A nanobody against a histidine phosphatase family protein

The target is a histidine phosphatase family protein from Paracoccaceae, possibly a single domain of it. The site is mostly loop, an acidic stretch carrying an exposed tryptophan, with basic side chains and short helical segments nearby.

Target sequence: MSLRLILMRHAKSDWSDDVPSDHERILNQRGRDACDAIGPWLADHNYETDLTLCSDAARTRETWQRVSEHLKGAHDLKVLPQLYLASATTLLNEIRTCGQQSVTVVAHNPGIGNLANGLVTSPPSHSRFVAFPTLSTLIVEFPNTTWAEIEPRSGQVIDFIVPRDLTD

Starting nanobody: EVQLVESGGGLVQAGESLRLSCAASGSIKGFILMGWYRQPPGKQREGVAAIFLYGELDYAESVKGRFAISKANAKNTVYLQMNSLRPEDTAVYYCKVETGPSSYWGQGTQVTVSS

Co-folded model of the target and the binder:
């Protein structure tokens, strides 16, 4: 039995002049369409997890809401203010407190991208992995029995995708 | 509090170029968003181009390939290079920055493109 982690950057956001603050920024149409592509892809591959840790920003919550509508299983959701624009270290520390065997994290660059790049034993051979663009989704597994024990450079990449892989 | 002053607007012929500048009263390092918006005559203000905190750029579809946003941290200035201007680009152009909890706007600069 292994631990499964899905690292997901929020989908593309709307930067119109009507947002009260960055924290309230919602997705744009491209971002919403991307969720409708990534969600079914996750479901088709059975890339589902028991718990989602989600930043409390509007765009991360909307990303998960739209992606998870396509998933088959029940998912627990924790919306955590401390994940808003969080560093890789903060994200990892939060992951290490989890008790579920499988966890998804929905968060922001550069923290989520830095974490993705720092956790894997070998990067996937995808040209967009390092940059970790919006709605980049990494599936990684760890041989450990608890999240508290996971270490940098110990995650085995299972899969990696960006929305462009599915739409053109 | 951040003060923003736009400059570089004016009257030009279709097909010509303009470069807008937005000078900030302090350092622009660390702003979550720096962007240009425009309000065409009789229409709502719309986004044109943005730079996000870690260098990602985005553009309105109507200006992709023609407009380029950039910044000069040493000058605390954000720029909008506008090439191949069209009459429908006529608008008051506004600079906006977001610091996270707050956003700040400039006064606007008029751009008029005649056919």
């Amino acid at each position: 039995m292994s631990l499964r982690l899905i690292l997901m950057r929020h989908a593309k956001s709307d930067w119109s002049d009507d947002v009260p603050s960055d924290h309230e920024r919602i997705l744009n149409q491209r971002g919403r369409d991307a969720c409708d592509a990534i969600g079914p892809w996750l479901a088709d591959h059975n890339y589902e997890t028991d718990l989602t840790l989600c930043s409390d920003a509007a765009r991360t919550r909307e990303t998960w809401q739209r992606v998870s509508e396509h998933l088959k299983g029940a998912h627990d959701l924790k919306v955590l203010p401390q994940l808003y624009l969080a560093s890789a270290t903060t994200l990892l520390n939060e992951i290490r407190t989890c008790g579920q065997q499988s966890v998804t994290v929905v968060a922001h660059n550069p923290g989520i991208g830095n974490l993705a790049n720092g956790l894997v034993t070998s990067p996937p051979s995808h040209s967009r992995f390092v940059a970790f663009p919006t709605l980049s989704t990494l599936i990684v597994e760890f041989p450990n029995t608890t999240w508290a024990e996971i270490e940098p450079r110990s995650g085995q990449v299972i899969d990696f995708i960006v929305p462009r892989d599915l739409t053109d | 509090e951040v003060q923003l002053v736009e400059s570089g607007g004016g009257l030009v012929q279709a097909g010509e170029s303009l470069r807008l500048s937005c000078a900030a009263s302090g350092s622009i390092k660390g702003f979550i968003l720096m962007g240009w918006y425009r309000q065409p005559p009789g229409k709502q203000r719309e986004g044109v181009a943005a730079i996000f905190l870690y260098g990602e750029l985005d553009y309105a579809e109507s200006v992709k390939g023609r407009f380029a946003i950039s910044k000069a941290n040493a000058k605390n200035t954000v720029y909008l290079q506008m090439n191949s201007l069209r009459p429908e680009d006529t608008a008051v152009y506004y600079c906006k920055v977001e610091t996270g909890p707050s956003s700040y706007w400039g006064q606007g600069t008029q751009v008029t493109v005649s056919s």

Numbering runs sequentially along each chain, not by an antibody scheme. Every structure and binding outcome here is computed rather than measured.

At the start, the binder's Tyr37, Ala50, Phe52 and Asp58 gather around target Trp15, while the binder's Arg45 pairs with target Asp17. Each mutant is compared with the reference, the best design so far. Substitutions are always in the binder, and target residues are marked as such.

1. Does Glu56Asp affect binding? It doesn't appear to in the prediction, so the reference stays. This CDR2 residue forms a salt bridge with target Arg9 as either acid, suggesting that charge matters here more than reach.

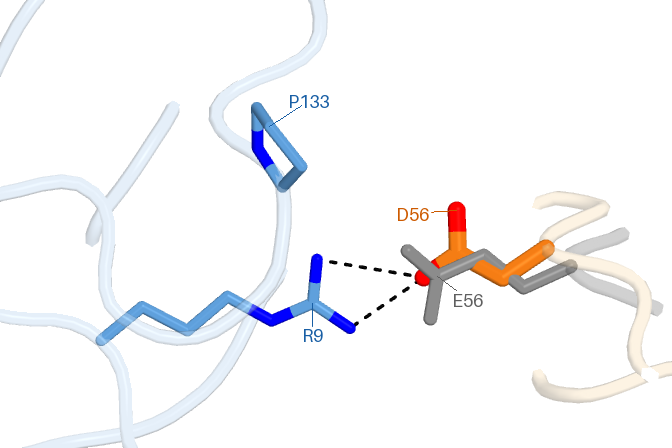
Glu56Asp near target Arg9 and Pro133, with the old side chain gray, the new one orange and target residues blue. Each close-up shows one of several predicted models, with close polar atoms joined by dashes; a bond that most other predictions lack is treated as absent in the text.

2. Is Tyr54Leu a stronger binder, a weaker one, or no different? Much weaker, by prediction. The CDR2 tyrosine rests against target Asn109 and Pro110, whereas the mutant cannot be placed reliably. A purely aliphatic side chain may suit this partly polar spot poorly.

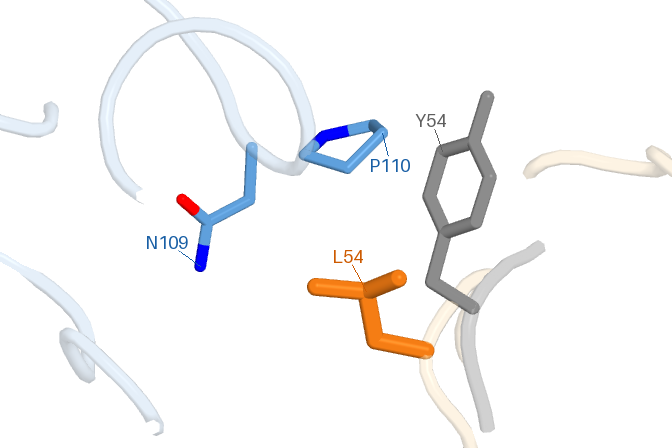
Tyr54Leu beside target Asn109 and Pro110.

3. Would Leu33Val, Tyr54Leu and Gly100Leu together leave binding unaffected? No, predicted binding drops sharply, with no dependable docking arrangement. Leu33 in CDR1 and Gly100 in CDR3 only graze the target in the reference. Tyr54Leu is damaging alone, so we learn little about its companions.

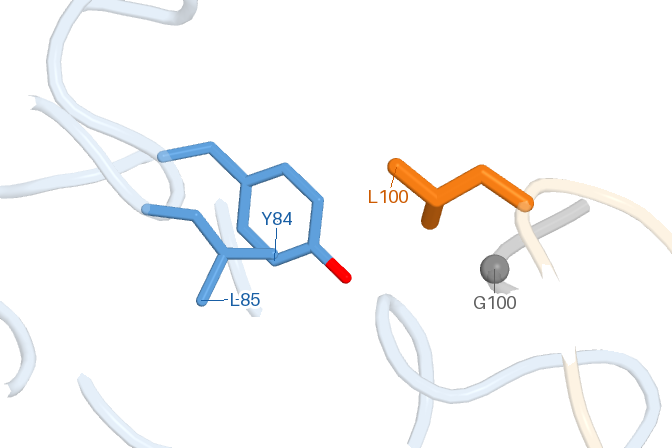
Gly100Leu near target Tyr84 and Leu85.

4. Do Tyr54Val and Tyr59Thr affect binding? They seem to: modelled binding weakens greatly, and the complex becomes uncertain. Tyr59 merely brushes target Trp15, so suspicion falls on again replacing the ring that lies against target Asn109 and Pro110, though neither substitution is isolated.

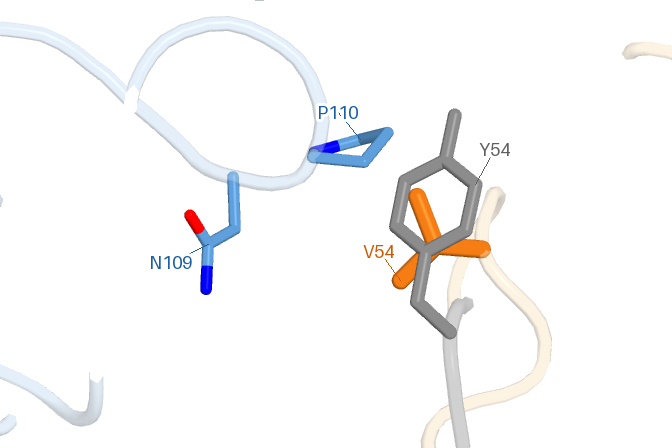
Tyr54Val beside target Asn109 and Pro110.

5. Where does Leu33Glu belong: stronger, weaker or unchanged? Far weaker, as computed, with no trustworthy placement. Leucine makes only glancing contact with target Trp15 and Arg25. An acid might seem a good partner for that arginine, but the leucine may be needed to support the binder's own surface.

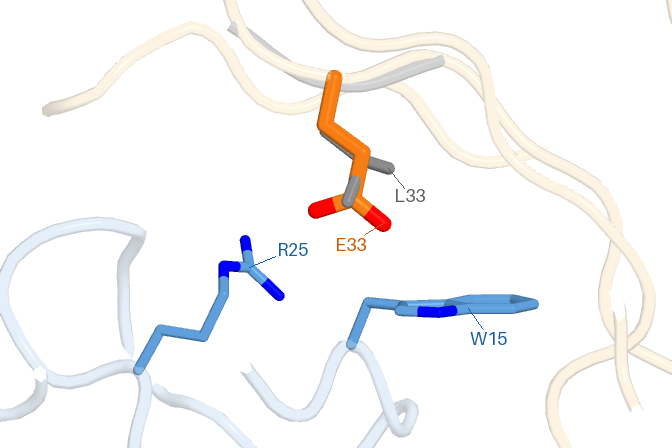
Leu33Glu near target Trp15 and Arg25, with the mutant laid onto the earlier design's pose.

6. Is it true that Tyr54Asp leaves binding unaffected? No, binding is predicted to rise, and this mutant becomes the reference. Aspartate gives up contact with target Pro110 but still touches target Asn109, now hydrogen bonding to it, and adds a salt bridge to target Arg9. Leucine and valine can form neither polar link, which plausibly explains the contrast.

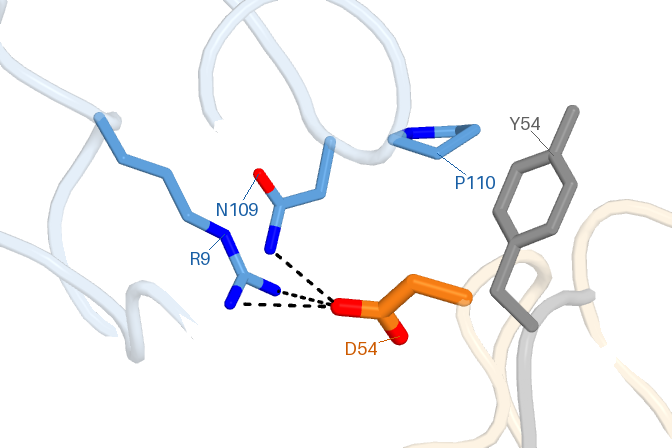
Tyr54Asp with target Arg9, Asn109 and Pro110.

7. Do Leu53Tyr and Asp58Thr alter binding? Apparently so: predicted binding falls steeply, leaving no credible pose. In the reference, these CDR2 residues have distinct jobs. Leu53 touches target Pro110, while Asp58 pairs with target Lys12 and hydrogen bonds to target Trp15. Either added bulk or lost charge could be responsible.

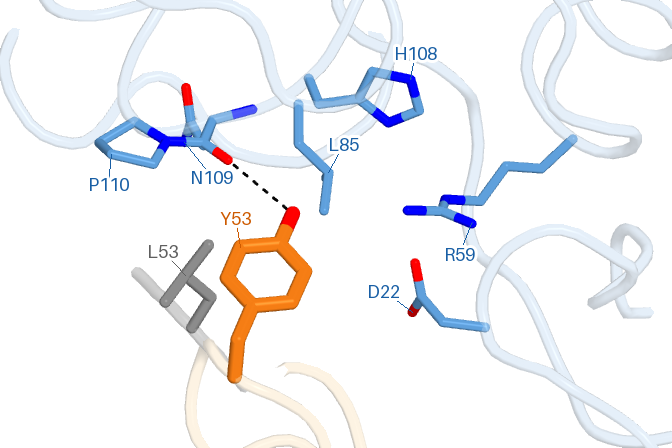
Leu53Tyr among target residues including Leu85, Asn109 and Pro110.

8. Is Phe52Leu stronger, weaker or the same? Weaker, in the model. Phenylalanine lies against target Trp15, but leucine finds no lasting contact. The binder's Tyr37 and Arg45 also lose contacts with target Asp17, and a new salt bridge from its Lys96 to target Asp18 evidently fails to compensate.

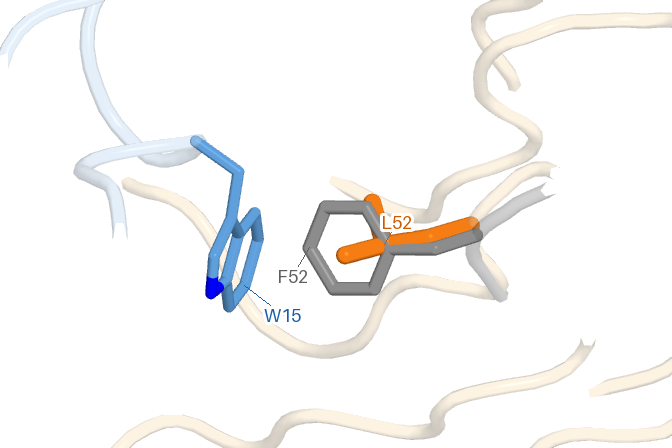
Phe52Leu beside target Trp15.

9. Would Phe52Trp, Asp54Tyr and Asp58Met leave binding as it is? No, it is expected to drop heavily, and no convincing complex emerges. The acids that pair with target Arg9 and Lys12 both disappear, and a larger ring must fit beside target Trp15. Their separate effects are unknown.

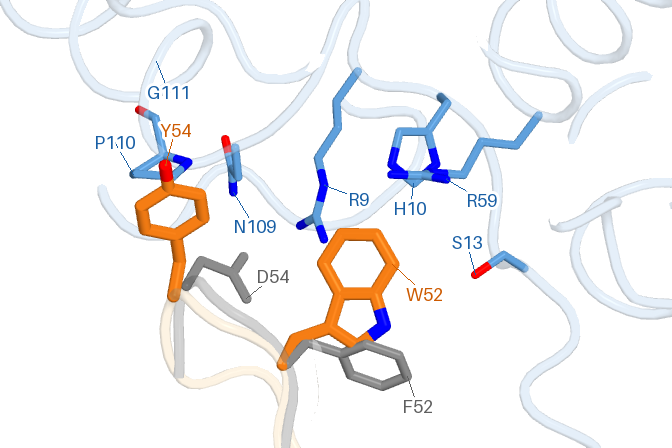
Asp54Tyr and Phe52Trp near target Arg9, Asn109 and Pro110, with the mutant laid onto the earlier design's pose.

10. Does Leu33Tyr affect binding? It seems to: computed binding weakens greatly. Tyrosine packs against target Trp15, which leucine only skims, and the binder's Glu98 gains a backbone partner in target Asp22. However, the binder's Tyr37 and Arg45 lose packing on target Ser16 and Asp17, respectively. The larger ring may unsettle the neighboring framework contacts.

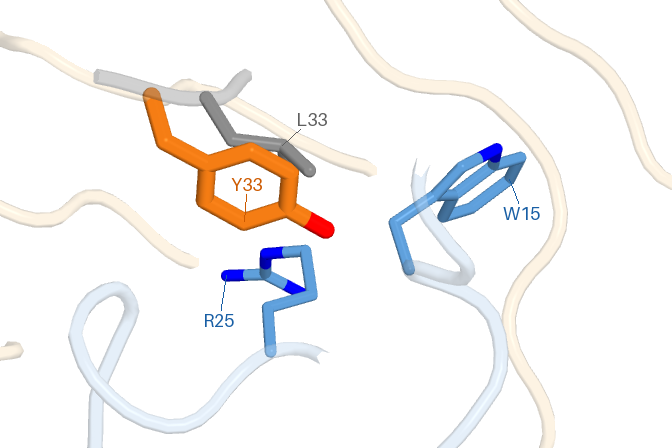
Leu33Tyr near target Trp15 and Arg25.

11. Do Phe52Lys and Asp58Ser make a stronger, weaker or equivalent binder? A much weaker one is predicted, without a reliable pose. Both original residues touch target Trp15. The pair removes an aromatic ring and the acid facing target Lys12, while adding positive charge, probably a poor match here.

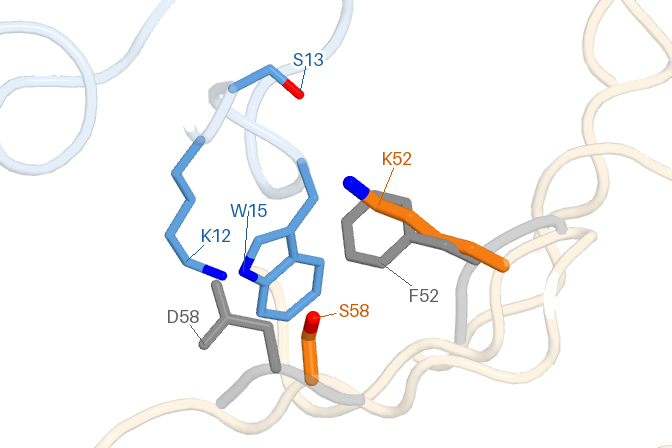
Asp58Ser and Phe52Lys near target Lys12, Ser13 and Trp15.

12. Is binding indifferent to Ile32Arg, Phe52Gly and Asp54Gln together? No, modelled binding drops sharply, and the placement is unresolved. Ile32 in CDR1 normally touches target Asp22 and Leu85. The mutant also gives up the ring against target Trp15 and one charge facing target Arg9, so blame cannot be assigned.

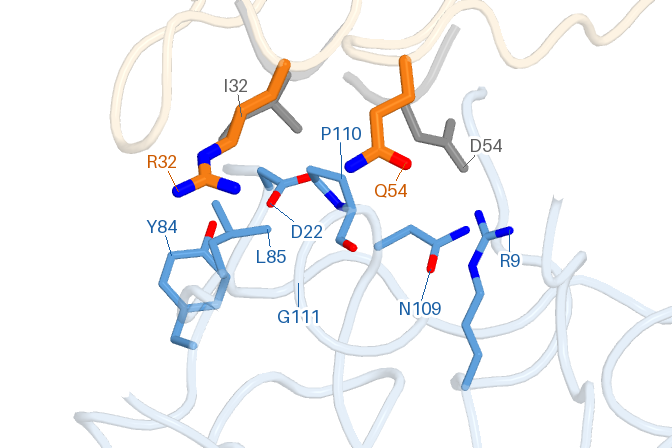
Asp54Gln and Ile32Arg near target Arg9, Asp22, Leu85 and Asn109, with the mutant laid onto the earlier design's pose.

13. Do Gly100Arg and Pro101Phe affect binding? They seem to: predicted binding improves, giving a new reference. These CDR3 positions previously make little contact. Now Arg100 lies against target Tyr84 and Leu85 and makes a backbone-to-backbone hydrogen bond with target His23, while Phe101 packs on target His23 and Tyr84. The added coverage likely outweighs the lost hydrogen bond between the binder's Asp54 and target Asn109.

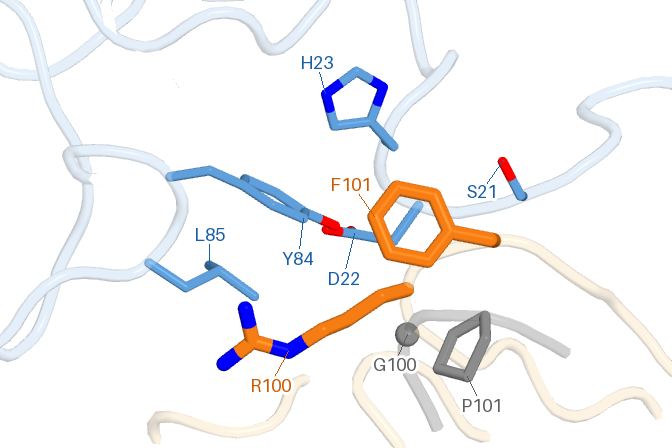
Gly100Arg and Pro101Phe beside target His23, Tyr84 and Leu85.

14. How should we class Ala50Ile, Arg100Asn and Phe101Tyr together: stronger, weaker or unchanged? Far weaker, by prediction, with no settled pose. Isoleucine may crowd target Trp15 where alanine fits, asparagine has less length to lay along target Tyr84 and Leu85, and tyrosine adds a hydroxyl near target His23. Any could contribute.

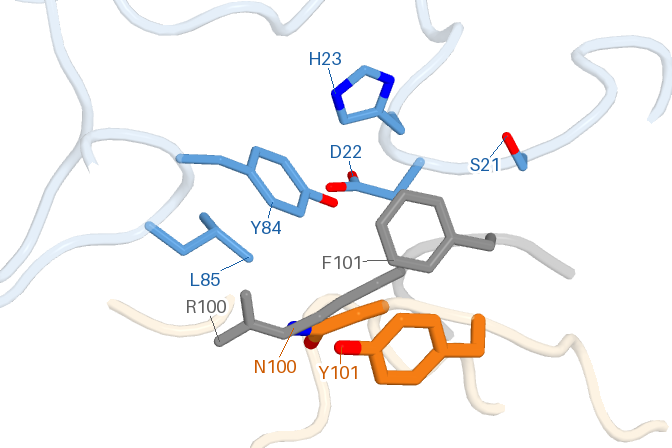
Arg100Asn and Phe101Tyr near target His23, Tyr84 and Leu85.

15. Would Asp58Glu and Thr99Lys leave binding unaffected? No, computed binding rises, and both pass into the reference. Glu58 keeps the salt bridge to target Lys12 and packing on target Trp15, though not the hydrogen bond. Lys99 in CDR3 retains threonine's backbone bond with target Asp22, and the binder's Phe52 loses touch with target Trp15. These contacts do not explain the gain.

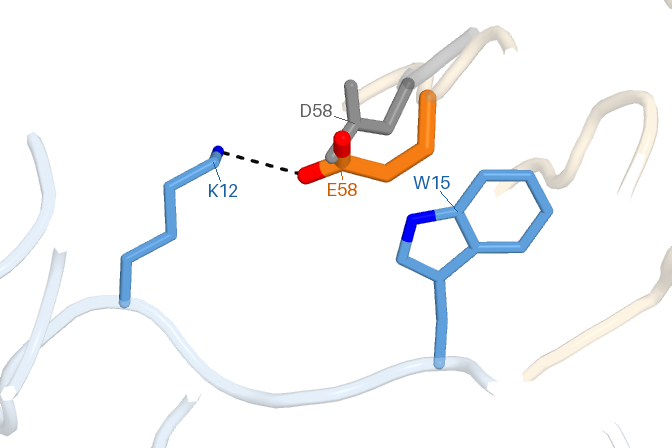
Asp58Glu beside target Lys12 and Trp15.

16. Do Asp54Glu and Glu56Asp change binding? They don't appear to in the model, and the reference stands. Position 54 trades its salt bridge with target Arg9 for packing on target Pro110, while Asp56 maintains its own bridge to that arginine. One acidic partner may suffice.

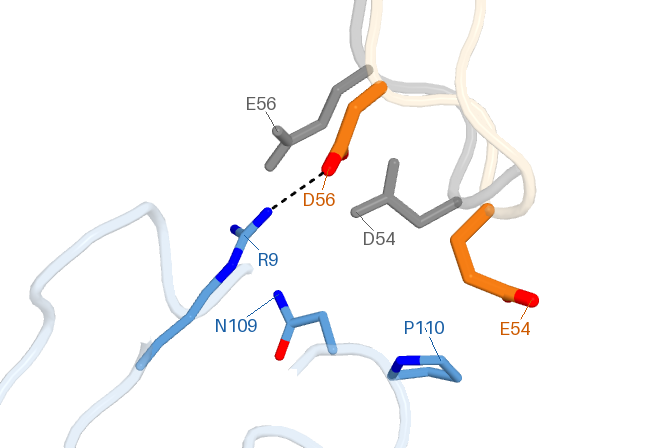
Asp54Glu and Glu56Asp with target Arg9, Asn109 and Pro110.

17. Do Phe52Val and Lys96Tyr give stronger, weaker or unchanged binding? Much weaker, as predicted. In the reference, Phe52 now leans on target Arg25, and Lys96 in CDR3 hydrogen bonds to the backbone of target Val19. Their replacements hardly reach the target. The binder shifts, and despite new contacts elsewhere, its Tyr37 loses the backbone hydrogen bond to target Trp15 and packing on target Ser16 and Asp17.

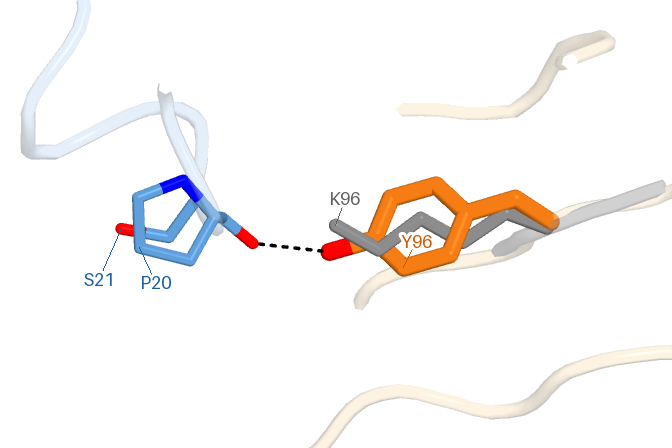
Lys96Tyr near target Pro20 and Ser21, with the old binder laid onto the new pose.

18. Is it true that Ile32Ala, Asp54Glu and Glu98Leu leave binding unaffected? No, predicted binding rises, and all three are kept. Ala32 still touches target Asp22, and Glu54 moves from target Arg9 to Pro110. Leu98 in CDR3 gives up a salt bridge with target Arg25 but packs on target Val19, Ser21 and Asp22, probably relieving repulsion from that last acid. The binder's Arg100 gains a salt bridge to target Asp56 and a hydrogen bond to target Pro81's backbone, while some contacts with target Tyr84 and Leu85 go. No single substitution can claim the credit.

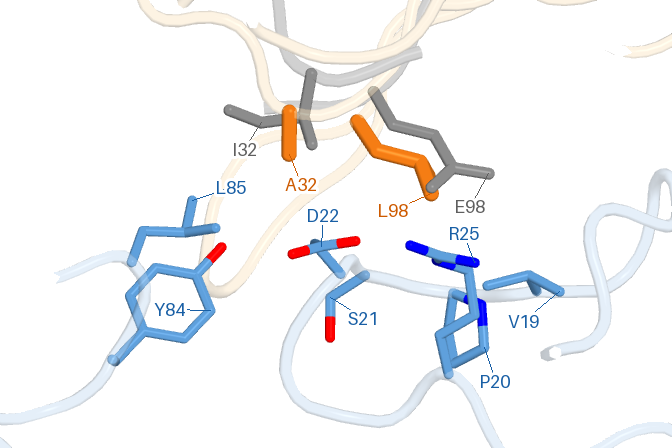
Glu98Leu and Ile32Ala near target Val19, Ser21, Asp22 and Arg25.

This last mutant is the best design overall, with a confidently modelled interface and far better predicted binding than the start. It carries Ile32Ala, Tyr54Glu, Asp58Glu, Glu98Leu, Thr99Lys, Gly100Arg and Pro101Phe.

Final nanobody: EVQLVESGGGLVQAGESLRLSCAASGSIKGFALMGWYRQPPGKQREGVAAIFLEGELEYAESVKGRFAISKANAKNTVYLQMNSLRPEDTAVYYCKVLKRFSSYWGQGTQVTVSS

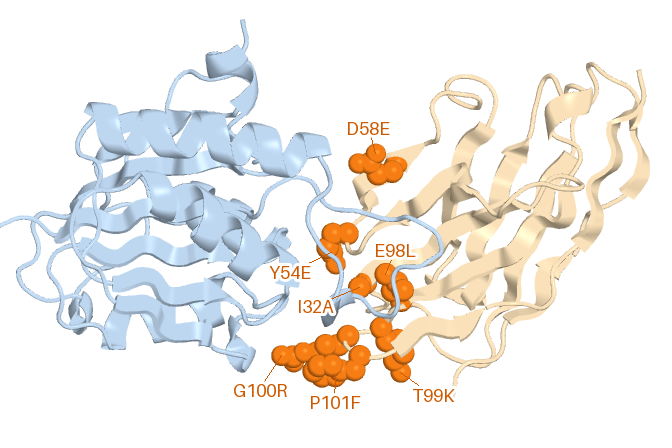
The whole final complex, with the target pale blue, the binder pale orange and side chains that differ from the start as orange spheres.

What, then, does this target want? The predictions favor a binder that holds the target's Trp15 to Asp17 stretch with Tyr37, Arg45, Trp105 and a small Ala50. In CDR2 they favor acids: at 56 for target Arg9, at 58 for target Lys12, and at 54, near target Arg9 and Pro110. In CDR3 they favor Lys96 bonding to the target's backbone and, as parts of combined changes, a hydrophobic residue at 98, lysine at 99, arginine at 100 and phenylalanine at 101, together covering target Val19 to His23 and reaching target Tyr84.

They disfavor aliphatic residues at binder position 54 and the loss of Phe52, and every mutant lacking an acid at 58 fares badly, although each has other substitutions too. They also favor leaving the binder's Leu33 alone: it makes little direct contact, yet both an acid and a large ring there sharply weaken predicted binding.